The target was a bacterial DUF7700 domain-containing protein, possibly represented here by a single domain. Its binding site comprised the edge of a β-strand, the neighbouring loops and a helical surface, and the binder was an 86-residue miniprotein. All structures and binding outcomes described here were computed, and none was measured.

Target sequence: MSLSRTFEAGNIWLTVEYRHFGGDEGYDIRVYSRINGNPRQILRFDCFRYQPHYHYDPLGRDERVELAGYGMSDAILWTLKQLTYHLPEMLTQAGYPDVAAGVQPEAVREAVAKLEEHLTAVLGRS

Starting binder sequence: RLRKYARALRRAGAEVYEEFGALMLRDARGRKLAVPAREFERVLDELAERGLSEEDIEEFIRELMSSGRLSRRMVERFIRAARRRR

The two are predicted to dock like this:
Amino acid sequence: MSLSRTFEAGNIWLTVEYRHFGGDEGYDIRVYSRINGNPRQILRFDCFRYQPHYHYDPLGRDERVELAGYGMSDAILWTLKQLTYHLPEMLTQAGYPDVAAGVQPEAVREAVAKLEEHLTAVLGRS
Amino acid sequence: RLRKYARALRRAGAEVYEEFGALMLRDARGRKLAVPAREFERVLDELAERGLSEEDIEEFIRELMSSGRLSRRMVERFIRAARRRR
């Protein structure tokens, strides 16, 4: 059983957890913000071994996009790039432009660097 | 560059664009998938090099968009099936 890790970044936070789901497995990276005082998952990146994919607004309108042809490591690298360079655009596409407007790029870059360090450590031990 | 497969992509109903460092394929219903541009081009080149027709490549693209999966096993299975039809 793997434990979830949380990385705070201003108005959003990131979580990462290794999951087993529906015959697949891999790292589940989520983006949260508080909406009217309540935590809400706005983006989820399922960097799975066999069918990696990501979701915009998974608890609402839920738009799923396949990462076809990405291995787990490549899906993770792609995800880290999106979080570093495209997070406001993805949050807006998920339907949360106010959250996107509040993103603090330096805080996000620092949180993503810590997430990357964590992933490097766990992948190196596996 | 996928210029040499533009007709197969169009016939398969795939709108092609780049976003977030990936090649995006979108069908007429608006469903999307991201593929690594180099890997996708290499696979299509492999299909052509192994003698598959433009119509076969169109069918491969349809299967990719329907399944959302691109793997070595899928590619080899597809080539085998296409050759049996000949």

At the start, the binder's third strand lay against the target, with Ala34 making backbone hydrogen bonds to target Glu66 and Ala68, and Lys32 forming a salt bridge with target Glu63. From one binder loop, Phe20 rested against target His86, Glu89 and Met90, while binder Ser67 and Arg69 hydrogen-bonded to target Gln51. Each mutant was made from the best binder so far, the incumbent, and compared with it.

The first mutant changed Glu19 to Asp in the binder's first strand and was predicted to bind more weakly. Glutamate had only grazed target Gln93, and the shorter aspartate made no lasting contact. Binder Arg69 also stopped packing against target Gln51, but these small differences offered no firm explanation.

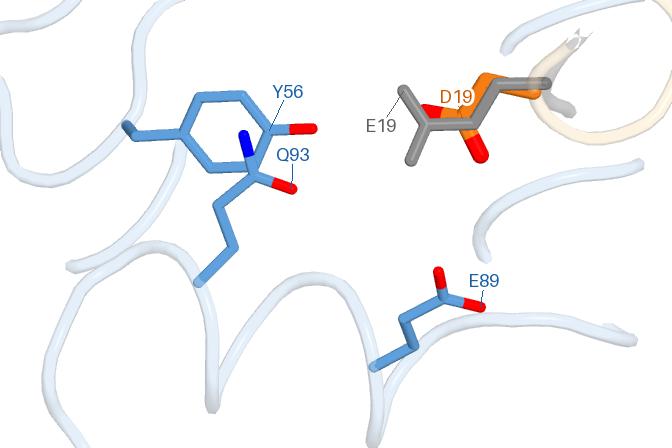
Glu19 to Asp, with the old side chain in gray, the new one in orange, and target Tyr56, Glu89 and Gln93 in blue. Dashes in these pictures mark polar contacts in a single prediction; some don't hold up in repeat predictions, and the text doesn't count them.

With Ala22 to Tyr in the second strand and Leu33 to Ala in the third, computed binding went down. Tyrosine settled against target Trp78, which alanine had scarcely reached, while position 33 gave up most of its contact with target Glu66. Hydrogen bonds were gained elsewhere, but those from binder Phe20 to target Gln82 and binder Arg69 to target Gln51 disappeared. Either mutation could have been responsible.

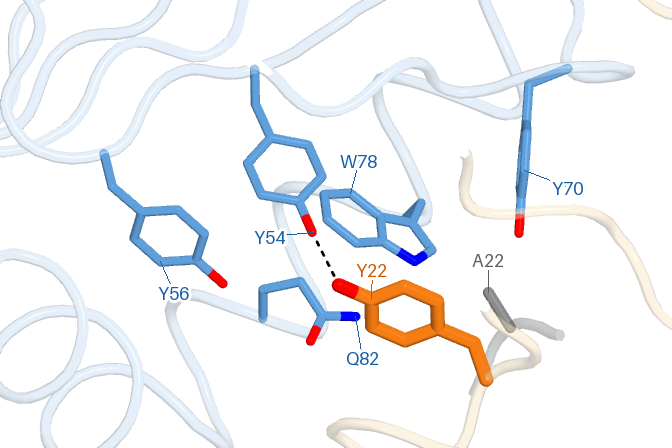
Ala22 to Tyr, near target Tyr70, Trp78 and Gln82.

Combining Leu2 to Val with Lys32 to Leu gave a far poorer predicted binder. Position 2, in the N-terminal loop, had no stable contact in either form. Leucine at 32 still lay against target Val65 and gained a backbone hydrogen bond to target Glu66, but could not pair with the charge of Glu63. That missing salt bridge may have mattered in this background, although the two mutations were not separated.

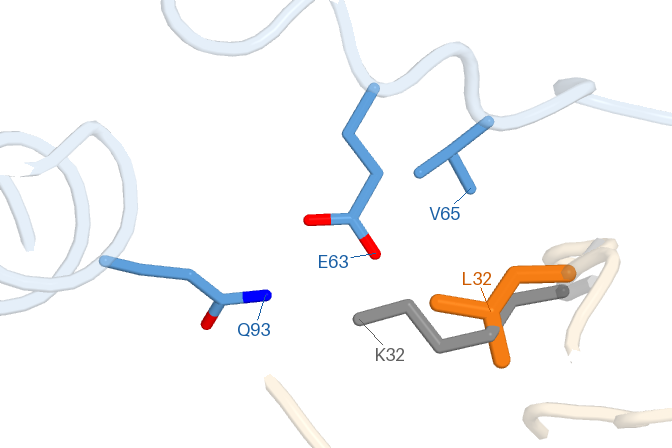
Lys32 to Leu, beside target Glu63, Val65 and Gln93.

Phe20 to Leu left computed binding about the same, and the starting design remained the incumbent. Leucine preserved the packing against target His86, Glu89 and Met90 and the backbone hydrogen bond to Gln82, and also reached Trp78. This patch therefore seemed to accept an aliphatic side chain as readily as an aromatic ring.

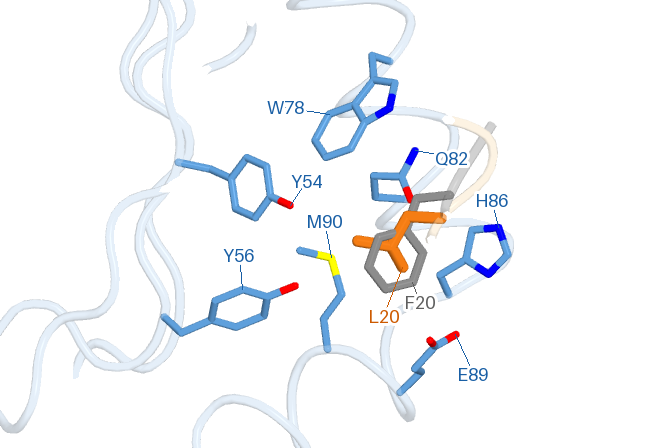
Phe20 to Leu, among target Trp78, Gln82, His86, Glu89 and Met90.

A mutant carrying Leu33 to Tyr and Gly68 to Tyr was predicted to bind much more weakly. Tyr33 added target Ala68 to its Glu66 contact, and Tyr68, in the loop after the third helix, pressed against target Gln51 and Glu66, which glycine had only brushed. However, binder Ser67 and Arg69 both lost their hydrogen bonds to target Gln51, suggesting that the added bulk had unsettled the loop.

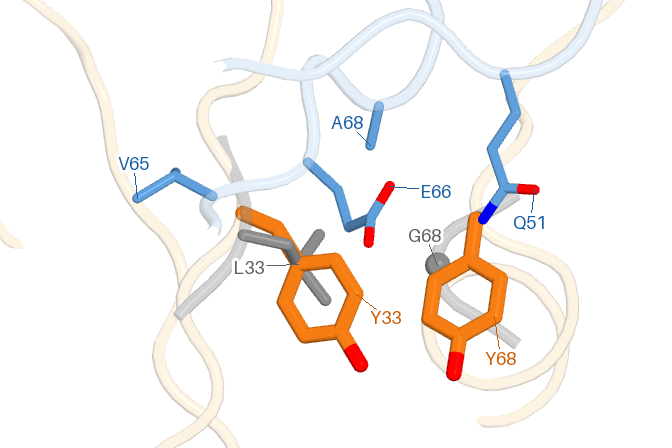
Gly68 to Tyr and Leu33 to Tyr, with target Gln51, Val65, Glu66 and Ala68.

When Phe20 to Arg was paired with Gly68 to Met, computed binding went down sharply. Arginine kept the ring's packing partners and added a salt bridge to target Glu89 and hydrogen bonds to Tyr56 and Gln93, though the backbone bond to Gln82 was lost. Methionine leaned on target Glu66, while the binder's hold on target Gln51 loosened. Partial burial of a charge or disturbance of the loop may have outweighed the new contacts.

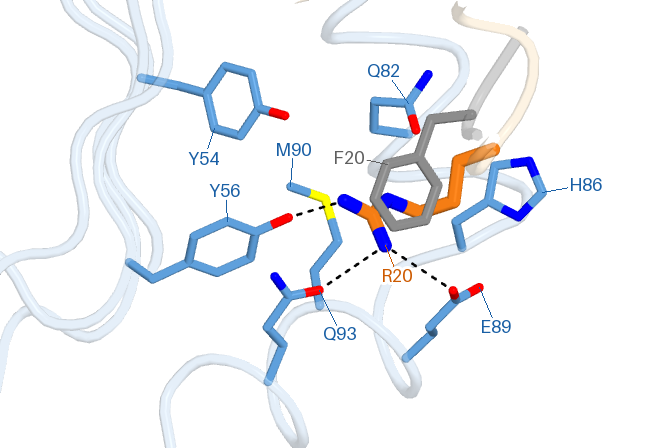
Phe20 to Arg, among target Tyr56, His86, Glu89, Met90 and Gln93.

Leu33 to Phe together with Gly68 to Asn produced a poorer predicted binder. Phenylalanine covered target Ala68 as well as Glu66, and asparagine also lay against Glu66, but the backbone of binder Ser67 no longer bonded to target Gln51. Again, extra packing coincided with the loss of a hydrogen bond beside the loop.

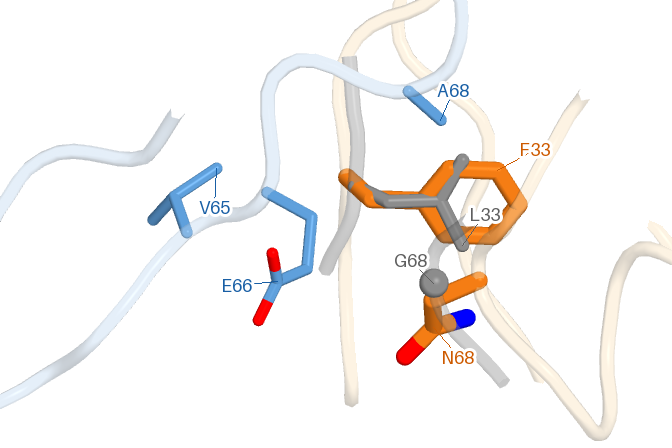
Leu33 to Phe and Gly68 to Asn, near target Val65, Glu66 and Ala68.

The single mutation Gly21 to Asp gave a design that was predicted to bind more tightly and became the incumbent. Glycine, in the loop beside binder Phe20, had made no lasting contact. Aspartate packed against target Lys81, formed a salt bridge with it and hydrogen-bonded to target Gln82 and His86. Binder Glu19 gained a hydrogen bond to target Gln93, while Phe20 lost its backbone bond to target Gln82. A short carboxylate apparently suited this cluster of a positive charge and hydrogen-bond donors.

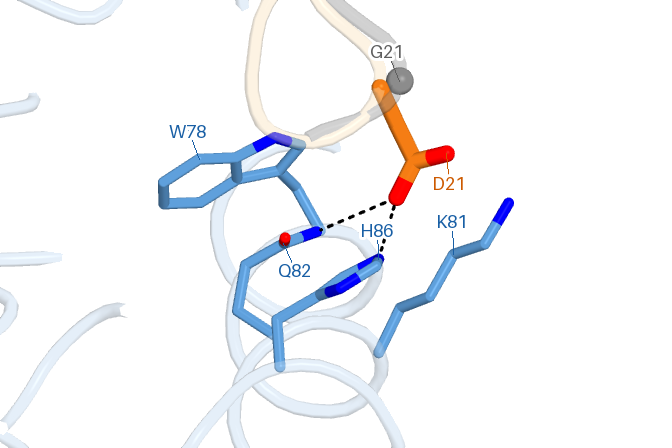
Gly21 to Asp, with target Trp78, Lys81, Gln82 and His86.

Computed binding went down steeply when Asp21 to Gly was combined with Ala22 to Tyr. The reversion erased the aspartate's bonds to target Lys81, Gln82 and His86. Tyrosine packed against target Trp78 and Gln82, but binder Val35 came away from target Ala68. Losing the aspartate probably explained part of the decline, and the tyrosine may have added to it.

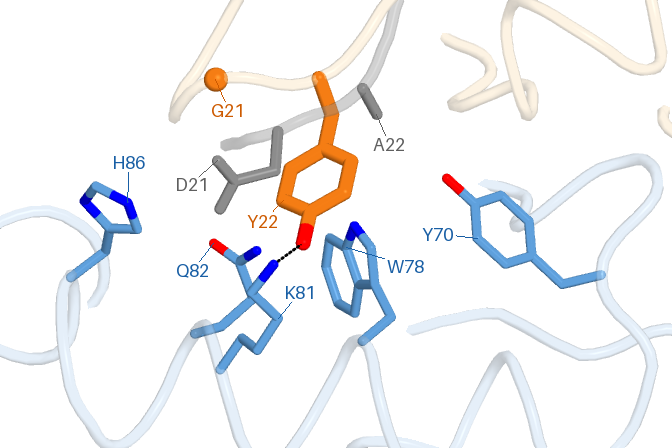
Asp21 to Gly and Ala22 to Tyr, near target Trp78, Lys81, Gln82 and His86.

The mutant with Phe20 to Asn and Arg69 to Glu was a far poorer predicted binder. The small, polar asparagine hydrogen-bonded to target Tyr56 but abandoned the packing against His86, Glu89 and Met90, and binder Asp21 lost its bonds to target Lys81 and Gln82. In the other loop, glutamate failed to keep arginine's contact with target Gln51. Both regions were thus disturbed, and neither mutation could be blamed alone.

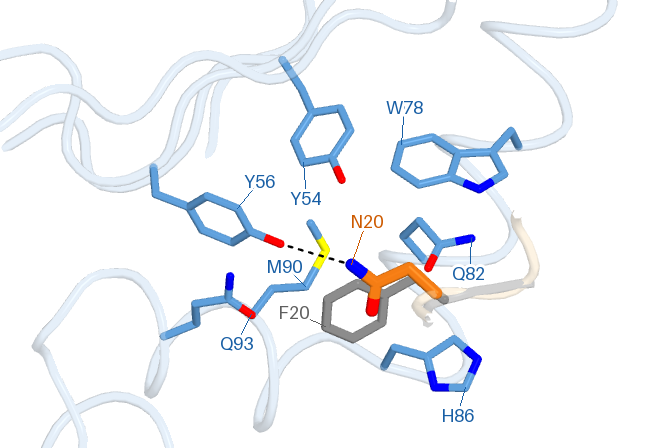
Phe20 to Asn, among target Tyr56, Trp78, Gln82, His86 and Met90.

Made on its own, Gly68 to Tyr lowered computed binding. The ring lay against target Glu66, but binder Leu70 stopped packing against target Gly69, and binder Glu19 lost its hydrogen bond to target Gln93. Glycine needs little room and adopts backbone angles that other residues disfavor, and either property might have served this loop.

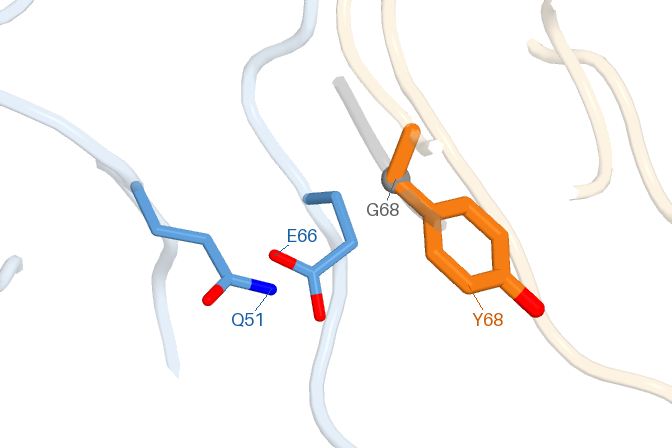
Gly68 to Tyr, beside target Gln51 and Glu66.

Lys4 to Arg with Leu33 to Val yielded a better predicted binder, and both mutations were carried forward alongside Asp21. Position 4, in the N-terminal loop, made no stable contact before or after, and valine packed against target Glu66 just as leucine had. The contacts did not explain the gain. Valine's preference for β-strands might have steadied the pairing with the target, but its effect was not isolated.

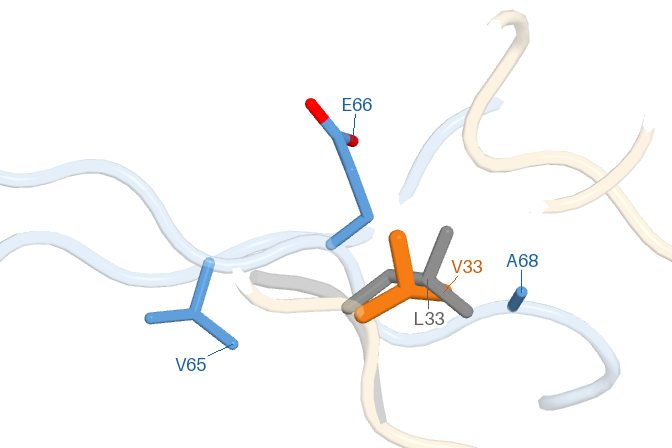
Leu33 to Val, near target Val65, Glu66 and Ala68.

On this incumbent, Lys32 to Leu alone made little difference to predicted binding and was not kept. Here the lysine had packed against target Val65 and hydrogen-bonded to Gln93, without the earlier salt bridge. Leucine lay against target Glu63 and Val65 and made a backbone hydrogen bond to Glu66, apparently an even exchange. A charge at 32 was therefore dispensable in this background.

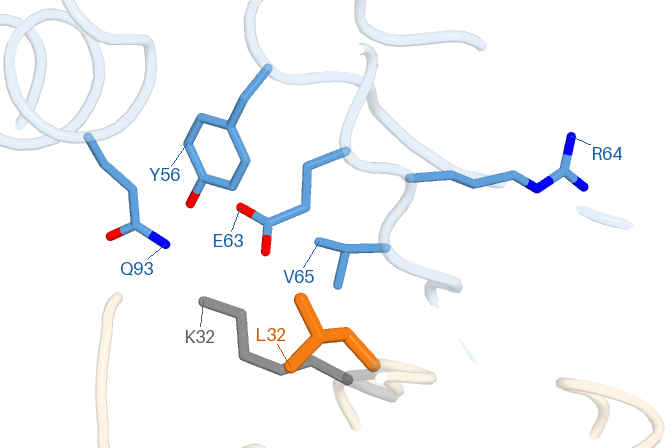
Lys32 to Leu, with target Tyr56, Glu63, Val65 and Gln93.

Arg1 to Gly and Tyr17 to Phe together left computed binding essentially unchanged, so the incumbent stood. Neither the N-terminal residue nor position 17, in the first strand, engaged the target steadily in either form, which was consistent with the neutral result.

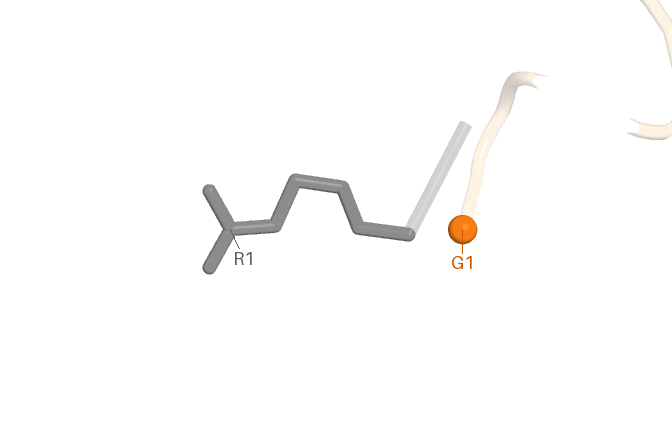
Arg1 to Gly, with no target residue near enough to be drawn.

With Ala22 to Phe and Val33 to Tyr, the design was predicted to bind far more weakly. Alanine had skimmed target Tyr70 and Trp78, and valine had rested on target Glu66. The mutant could not be placed reliably on the target, so its contacts were unknown, and crowding by the two rings remained only a conjecture.

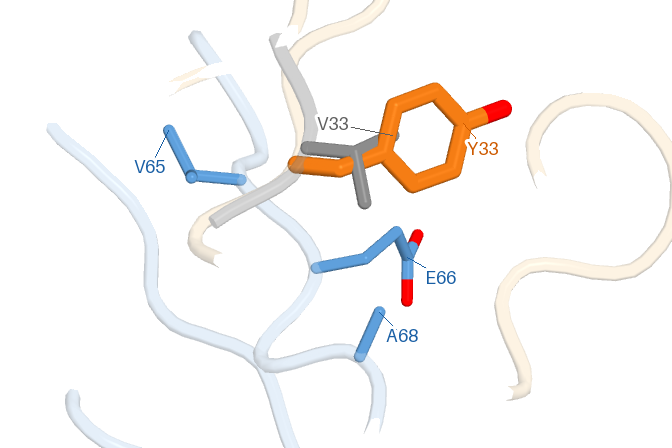
Val33 to Tyr, with target Val65, Glu66 and Ala68.

A mutant combining Lys32 to Arg with Ser67 to Phe was predicted to bind about as well as the incumbent and was set aside. Arginine retained the contacts with target Val65 and Gln93 and added a salt bridge to Glu63. Position 67, in the third helix, bonded to target Gln51 through its backbone, which probably explained why that bond survived so different a side chain.

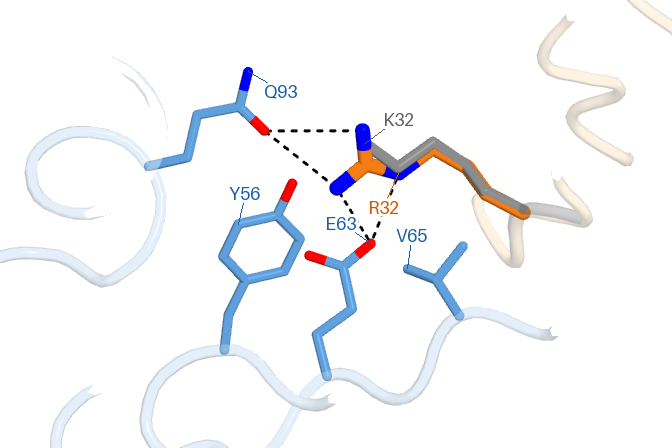
Lys32 to Arg, beside target Tyr56, Glu63, Val65 and Gln93.

After Arg31 to His, in the third strand, computed binding stayed about level and the incumbent was retained. Arginine had only glanced against target Glu66 and histidine made no persistent contact, so there seemed to have been little to lose.

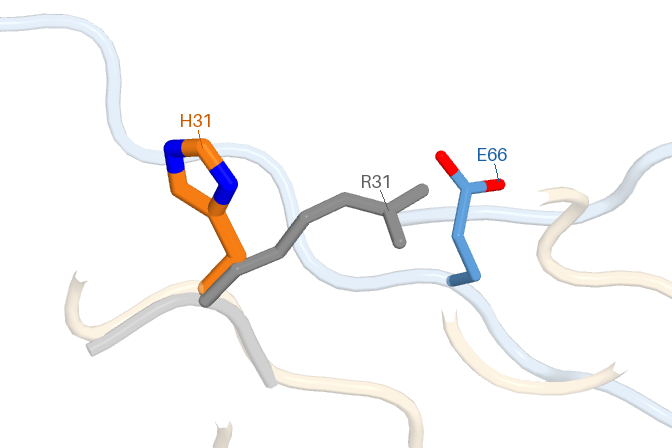
Arg31 to His, near target Glu66.

Glu19 to Lys and Glu39 to Leu were introduced together, and computed binding went up, making this mutant the incumbent. Binder Glu19 had sat close to the like charge of target Glu89, whereas lysine packed against that residue and formed a salt bridge. In the second helix, leucine at 39 settled onto target Gly69, which glutamate had hardly reached. Binder Lys32 also traded its hydrogen bond to target Gln93 for packing against Glu63. Turning repulsion into attraction was a plausible source of the gain, though the leucine may have contributed too.

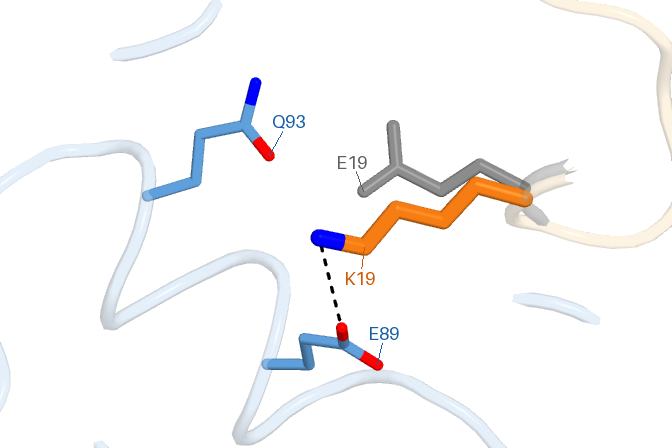
Glu19 to Lys, with target Glu89 and Gln93.

Gly68 to Ala with Leu70 to Glu made a much poorer predicted binder. Leucine, in the same loop as the glycine, had packed against target Ala68 and Gly69 and shared a backbone hydrogen bond with the latter; glutamate merely brushed target Gln51. The new alanine met target Glu66, and binder Ser71 and Arg72 took over the leucine's partners, while binder Val35 and Ser67 lost their contacts. The loop appeared to have shifted, perhaps because a carboxylate suited that small nonpolar surface poorly, perhaps because the glycine was gone.

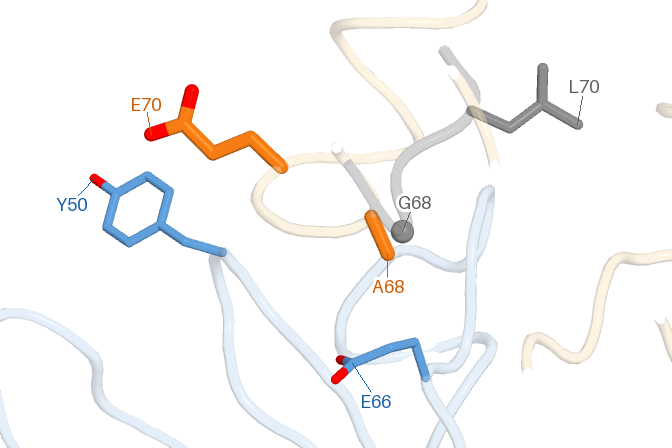
Leu70 to Glu and Gly68 to Ala, with the old binder overlaid on the new pose, near target Tyr50 and Glu66.

The best design overall carried Lys4 to Arg, Glu19 to Lys, Gly21 to Asp, Leu33 to Val and Glu39 to Leu. It was predicted to bind far more tightly than the starting design, and its interface was modelled with confidence.

Final binder sequence: RLRRYARALRRAGAEVYEKFDALMLRDARGRKVAVPARLFERVLDELAERGLSEEDIEEFIRELMSSGRLSRRMVERFIRAARRRR

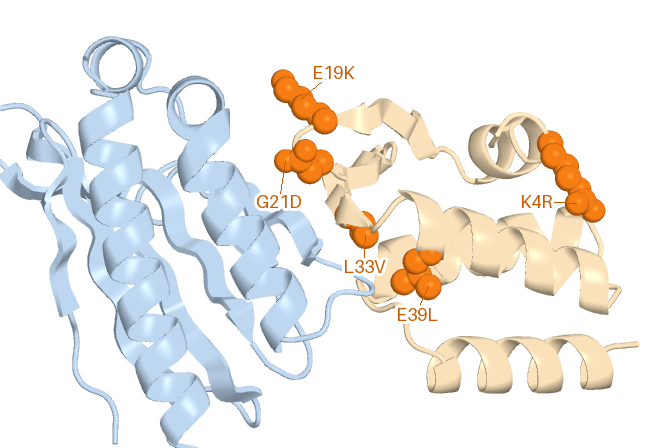
The final complex, with the target in pale blue, the binder in pale orange and the side chains that differ from the start as orange spheres.

Taken together, the predictions favored a binder whose third strand paired with the backbone of target Glu66 and Ala68, chiefly through Ala34, with valine at 33 and with Val35, Pro36, Leu39 and Leu70 providing nonpolar cover for the target loop from Ala68 to Tyr70. At the helical surface, they favored a hydrophobic residue at binder position 20, either phenylalanine or leucine, flanked by complementary charges: aspartate at 21 for target Lys81, Gln82 and His86, and lysine at 19 for target Glu89. Only the aspartate's benefit was shown in isolation. Binder position 32 accepted lysine, arginine or leucine against target Val65 in a later background, while glycine was preferred at 68, next to the backbone hydrogen bond from position 67 to target Gln51.

The predictions disfavored aspartate at binder position 19 and tyrosine at 68. On the less certain evidence of paired mutations, they also argued against other replacements of Gly68, aromatic rings at 22 or 33, alanine at 33, polar or charged residues at 20, and glutamate at 69 or 70. Added bulk often created contacts without raising computed binding, whereas matching the target's charges and preserving the strand and loop contacts tended to be rewarded.